Client: My target is a Nudix hydrolase domain-containing protein from Bacillales, possibly just one domain of it, and my binder is a nanobody.

The target sequence is: MKEWFGSAAICINENKEVLMVKGSNSESWAIPSGGIEQGETPEECCIREVKEETGYDIVIEDSLFIKETEIKGYKVKTYYFKVKKTGESAGINDPDNIIVDAGWKSLRDIQNIQHAYLEDLEILEKFLK

The starting nanobody is: QVQLQESGGGLVQPGGSLRLSCAASGSKTKNYLMGWYRQAPGKQRELVAAITSDGSTNYADSVKGRFTISRDNAKNTVYLQMNSLKPEDTAVYYCTAFHIMLRDEYWGQGTQVTVSS

A model of the two together, with the target as the first chain:
Amino acid sequence: MKEWFGSAAICINENKEVLMVKGSNSESWAIPSGGIEQGETPEECCIREVKEETGYDIVIEDSLFIKETEIKGYKVKTYYFKVKKTGESAGINDPDNIIVDAGWKSLRDIQNIQHAYLEDLEILEKFLK
Amino acid sequence: QVQLQESGGGLVQPGGSLRLSCAASGSKTKNYLMGWYRQAPGKQRELVAAITSDGSTNYADSVKGRFTISRDNAKNTVYLQMNSLKPEDTAVYYCTAFHIMLRDEYWGQGTQVTVSS
């Protein structure tokens, strides 16, 4: 089975809210994430995707785990990082033109929105409790 | 939003070849899995081929060795070269774009391929 590699960022602000993004075609929210490019480390990918999708600069605080799932015949392996924003957002600069919203979600918010990957809800709850 | 437009379908004799094209409009992305599905009358839609932005390909067993998916990132276009066509390849072929991390999925309107004597 062919592999696909990505990075995802758990970014929590001083108000115990997690940074999430929403695509244009689904009602679902996800944490900032994307595919690792050739020559890019998982950490570099994480920083780049957060900047593109949300406009925030971040630093990596911790490597958490690798999530594995199967999607359309690919084994998808995603590096999860705990990150910290270092300033204000410069606005969405999404080359895909698919991100229509970025926002901070509280514990109550994440329990009442639709998640692109439902397994992420339990992970995020542990960080926000 | 991603808009997908297929072309290149038609009528062809068994053993013949066709090349399908799918032009995508909107921002291009390294995060999209591009692909082709097909649906024959009375059957469920099935994956034919998929390709990542870095060129990793996946094929249904029924088309392996006969069909080749490729992409031209500069033209934002995906191709399906179909060789040694058989009557069982007759279907509507749909181009798809799937954003793995957001689970956003886009479909073209489809193009008819008919393999008949």

Where do they meet?

Consultant: The site includes target strand residues such as W4, S33, I71, Y74 and V76, helix residues E49 and E53, and loops around N25, K72, I98 and Y117. Numbering runs sequentially along each chain, with no antibody scheme. All structures and outcomes here are computed predictions rather than measurements.

Client: What does K30->N in the binder's CDR1 do in the first round?

Consultant: Predicted affinity is about the same. K30 forms a salt bridge with target E37, whereas asparagine only grazes E37 and D96, which suggests the bridge contributes little. The parent sequence, meaning the best design so far, keeps K30.

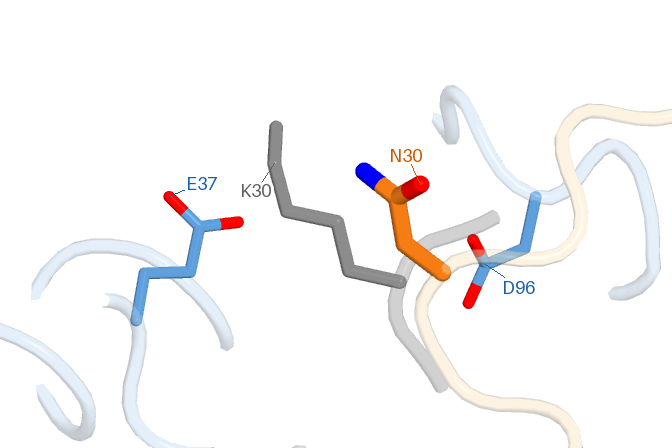
Binder K30->N beside target E37 and D96, with the old side chain gray, the new one orange and target residues blue. The close-ups each come from a single predicted structure, whose polar contacts are dashed; the text goes by what most predictions agree on, which may be fewer bonds.

Client: What about R103->N in CDR3?

Consultant: Predicted affinity increases, and N103 joins the parent sequence. Both residues hydrogen-bond to the backbone of target A116 and rest against A116 and Y117, so the local contacts don't explain the gain. Among the shifts elsewhere, binder N31 meets target I98 and binder D104 adds a hydrogen bond to target N25, while binder K30 loses its salt bridge.

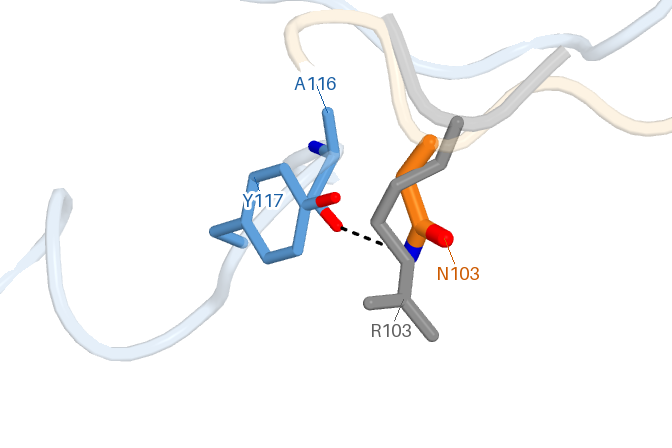
Binder R103->N with target A116 and Y117.

Client: And E105->D, in the same loop?

Consultant: That mutation is predicted to be harmful, so E105 stays. Aspartate keeps the salt bridge with target K72 but loses the backbone hydrogen bond to target N25, and neighbouring D104 loses a bond to N25 too. Reaching the lysine with a shorter side chain may pull the loop out of position.

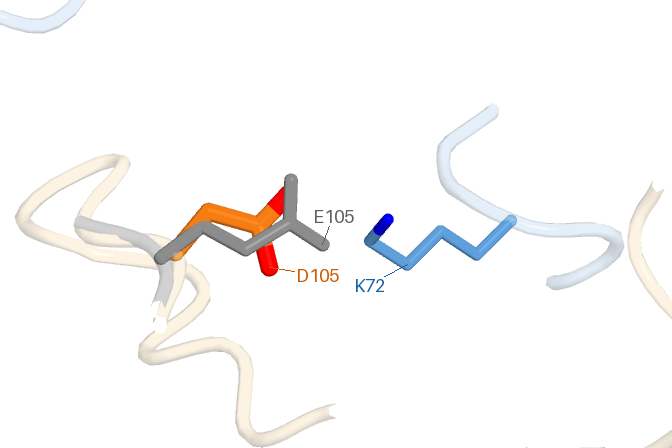
Binder E105->D with target K72.

Client: How does K30->R fare in CDR1?

Consultant: Predicted affinity hardly moves, and K30 remains. In the current parent sequence the lysine only brushes target D96, and arginine finds no lasting partner. Like the asparagine result, this suggests a peripheral position.

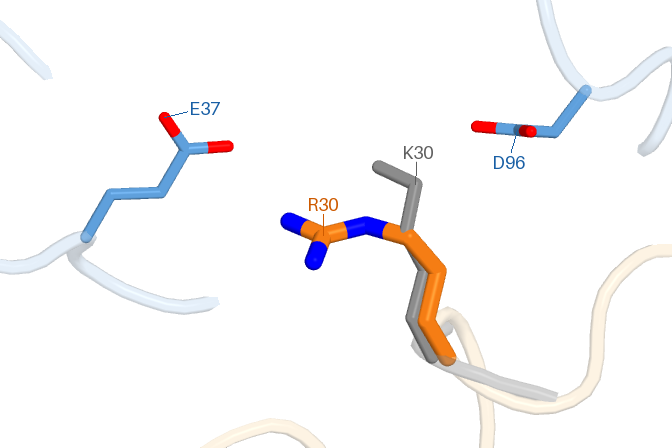
Binder K30->R with target E37 and D96.

Client: What happens next door with N31->G?

Consultant: It is predicted to be harmless, but isn't carried forward. N31 hydrogen-bonds to target D96 and lies against D96 and I98. Glycine scarcely reaches either, and binder S27 loses its bond to the D96 backbone. These contacts seem dispensable, perhaps because water readily replaces exposed hydrogen bonds.

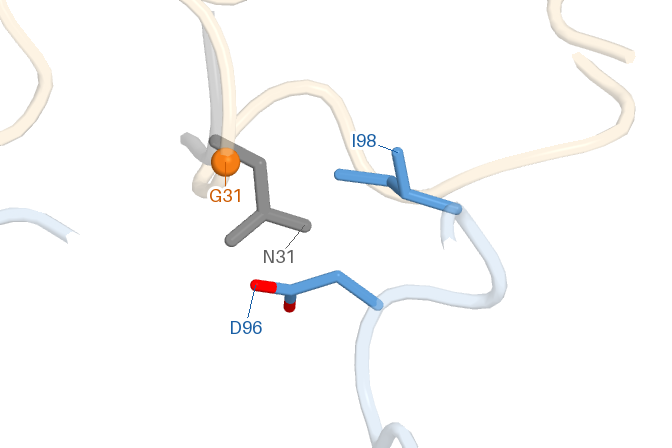
Binder N31->G with target D96 and I98.

Client: What does the round with I100->L in CDR3 show?

Consultant: Predicted affinity is lower, so I100 is retained. Isoleucine sits against target W4 and V76. Leucine keeps W4 and the backbone hydrogen bond to target Y117, but touches I71 instead of V76. Isoleucine branches closer to the backbone, which may suit this hydrophobic patch better. CDR1 contacts also rearrange, bringing binder K30 near both E37 and the like-charged R48 of the target, so the cause may not be purely local.

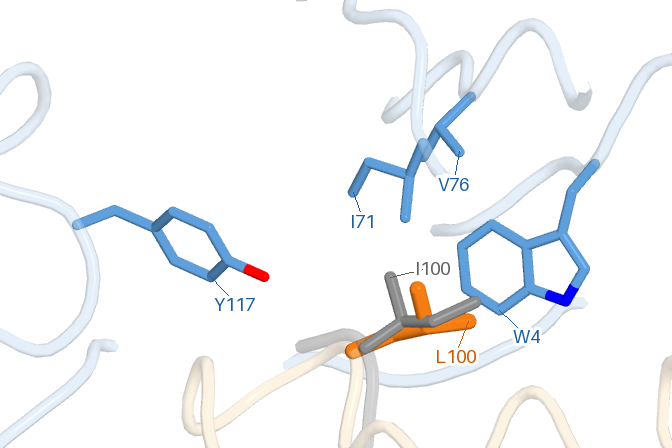
Binder I100->L with target W4, I71, V76 and Y117.

Client: In CDR2, what comes of N58->V?

Consultant: The nanobody is more likely to bind, by the model, and V58 enters the parent sequence. Asparagine hydrogen-bonds to the backbone of target K72 and touches Y74. Valine gives up that bond and nestles against target K2 and Y74. A small nonpolar group plausibly suits the tyrosine ring and the lysine's hydrocarbon stem, even though binder T57 loses a hydrogen bond to K2.

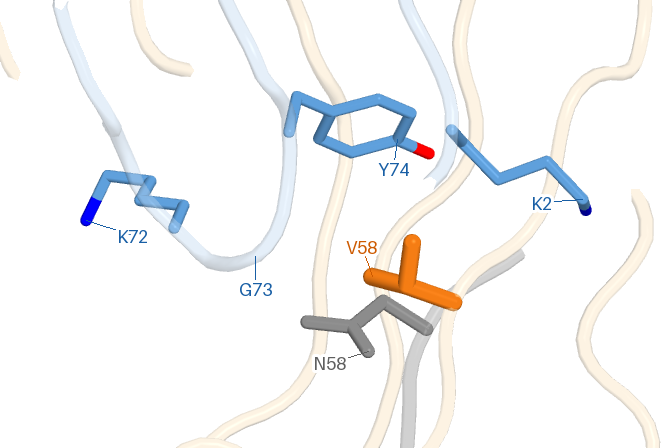
Binder N58->V with target K2, K72, G73 and Y74.

Client: And nearby S56->F?

Consultant: Predicted affinity decreases sharply, and S56 stays. Phenylalanine preserves the backbone hydrogen bond to target Y74 and adds contact with target K2, while binder K30 regains its bridge to target E37. These contacts don't account for so large a drop, though the ring may be too bulky for this spot.

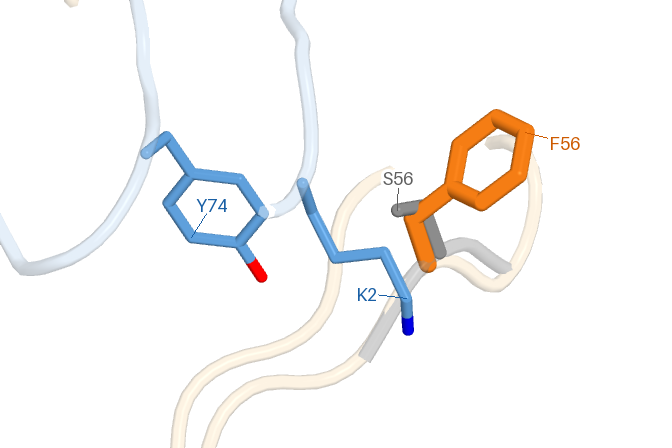
Binder S56->F with target K2 and Y74.

Client: What is the effect of M101->G in CDR3?

Consultant: Predicted affinity is essentially unchanged, and the parent sequence keeps M101. Methionine lies across target W4, S33, G34 and T78, whereas glycine only skims A30, S33, A116 and Y117. Binder T52 also loses touch with W4. The contacts don't show why this is tolerated, but they warn against assuming that a well-packed residue is essential.

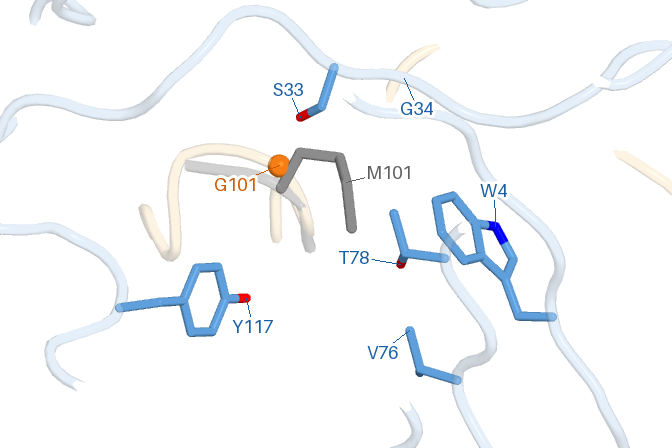
Binder M101->G with target W4, S33, G34, V76, T78 and Y117.

Client: How about H99->R, also in CDR3?

Consultant: This mutation is predicted to be helpful and is carried forward. Histidine leans on target I98. Arginine keeps that contact and forms salt bridges with target E49 and E53. Its long, positively charged side chain reaches acidic helix residues that histidine leaves unengaged, which probably explains the gain.

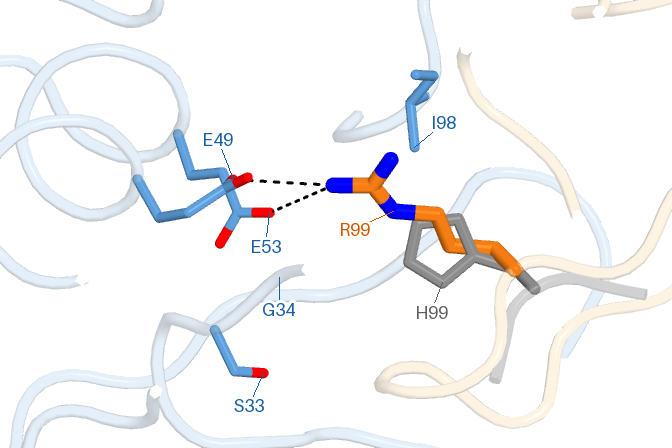
Binder H99->R with target S33, G34, E49, E53 and I98.

Client: Back in CDR1, what does K28->T do?

Consultant: It leaves predicted affinity about level, so K28 remains. Either residue makes only glancing contact with target D96. Binder S27 gains a hydrogen bond to the D96 backbone without evident benefit, again suggesting that this edge matters little.

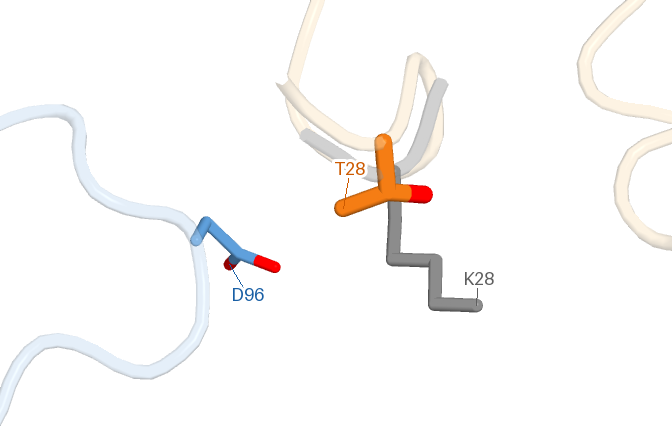
Binder K28->T with target D96.

Client: And L33->W, further along CDR1?

Consultant: By the model, this version is less likely to bind, and L33 is kept. Leucine contacts target K72 and Y74, and tryptophan extends that to W4 and I71. However, binder A50 loses its backbone hydrogen bond to Y74, and binder R99 loses its bridge to target E49. The large ring may win new contacts by displacing more useful ones.

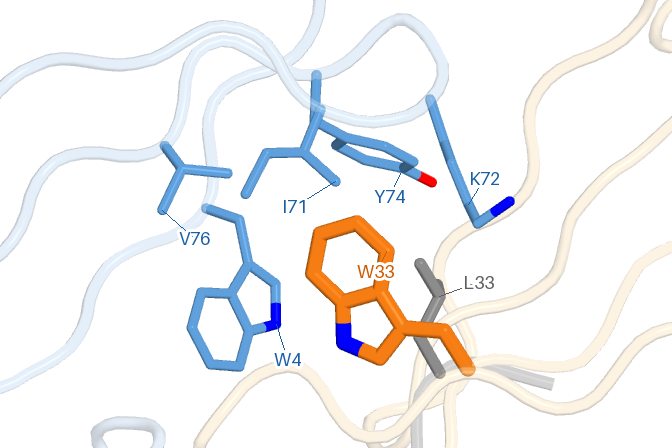
Binder L33->W with target W4, I71, K72, Y74 and V76.

Client: What follows from F98->K in CDR3?

Consultant: Predicted affinity decreases, so F98 stays. Lysine touches target I71 and K72 just as phenylalanine does, but adjacent R99 loses its bridges to both E49 and E53 of the target. The ring may help hold CDR3 in place, and a positive charge beside target K72 may also be unfavorable.

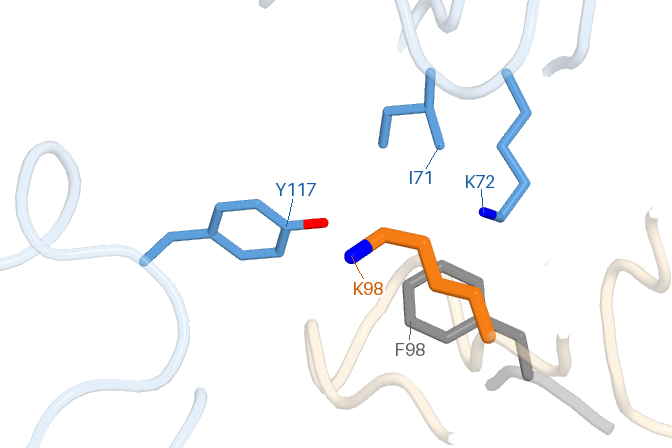
Binder F98->K with target I71, K72 and Y117.

Client: How does V58->F in CDR2 compare with the parent sequence?

Consultant: Its predicted affinity is lower, and V58 is retained. Phenylalanine lies against target G73 and Y74 and makes a backbone hydrogen bond to Y74, but gives up valine's contact with target K2. Binder T57 regains its bond to K2. Since valine outperforms both asparagine and phenylalanine, a compact nonpolar fit seems to matter more here than added hydrogen bonds.

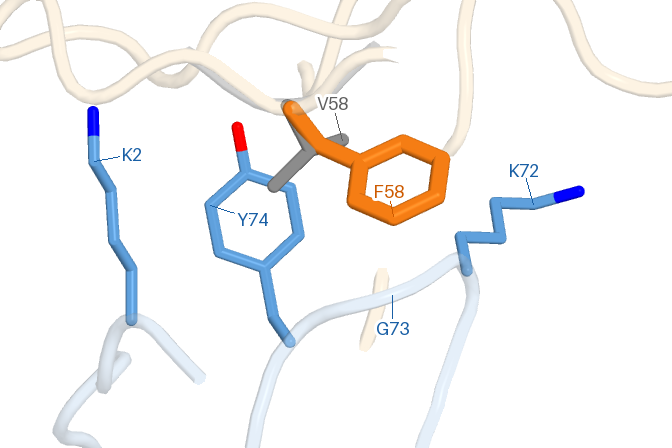
Binder V58->F with target K2, K72, G73 and Y74.

Client: What about S56->T in that loop?

Consultant: It is predicted to be harmless, with no clear gain, so S56 remains. Threonine keeps the backbone bond to target Y74 and touches target K2, while binder A50 settles against Y74. Phenylalanine touches K2 as well, so its penalty more likely reflects size than that contact.

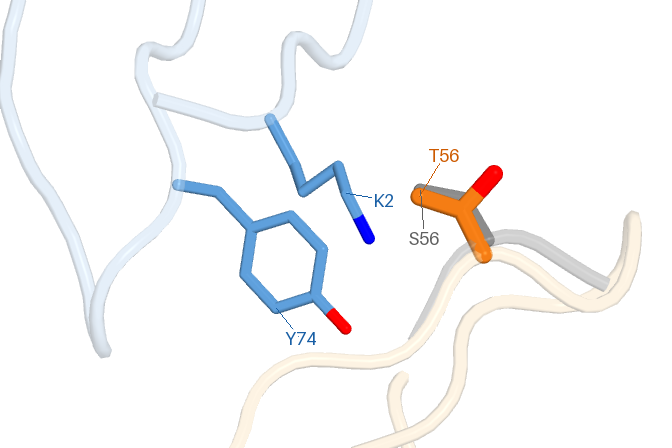
Binder S56->T with target K2 and Y74.

Client: Which design is best overall?

Consultant: The one combining R103->N, N58->V and H99->R. Its predicted affinity is far higher than the starting nanobody's, and its interface is modelled with confidence.

Its sequence is: QVQLQESGGGLVQPGGSLRLSCAASGSKTKNYLMGWYRQAPGKQRELVAAITSDGSTVYADSVKGRFTISRDNAKNTVYLQMNSLKPEDTAVYYCTAFRIMLNDEYWGQGTQVTVSS

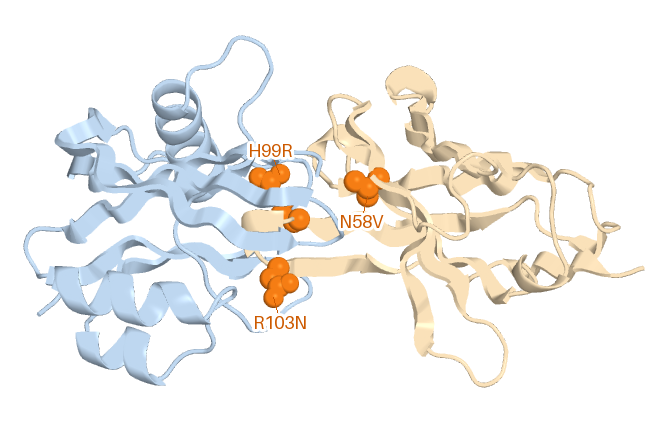
The whole final complex, with the target pale blue, the binder pale orange and side chains that differ from the start as orange spheres.

Client: So what does this target want from a binder?

Consultant: The predictions favor an interface carried mainly by CDR3 and CDR2. In CDR3, they prefer a long positive side chain at 99 for target E49 and E53, flanked by aromatic F98 against target I71 and K72 and by isoleucine at 100 against target W4 and V76. Asparagine is preferred to arginine at 103, and glutamate to aspartate at 105. Binder D104 and Y106 hydrogen-bond to the target loop around N25, though no round tests them. Around target Y74, the predictions favor modest side chains on the binder: valine at 58, serine or threonine at 56, and leucine at CDR1 position 33.

They disfavor large aromatic rings at binder positions 33, 58 and especially 56, along with lysine at 98 and leucine at 100. The mutations at 28, 30, 31 and 101 make little predicted difference. Extra contact alone is a poor guide, particularly when it comes at the expense of the modelled salt bridges from R99.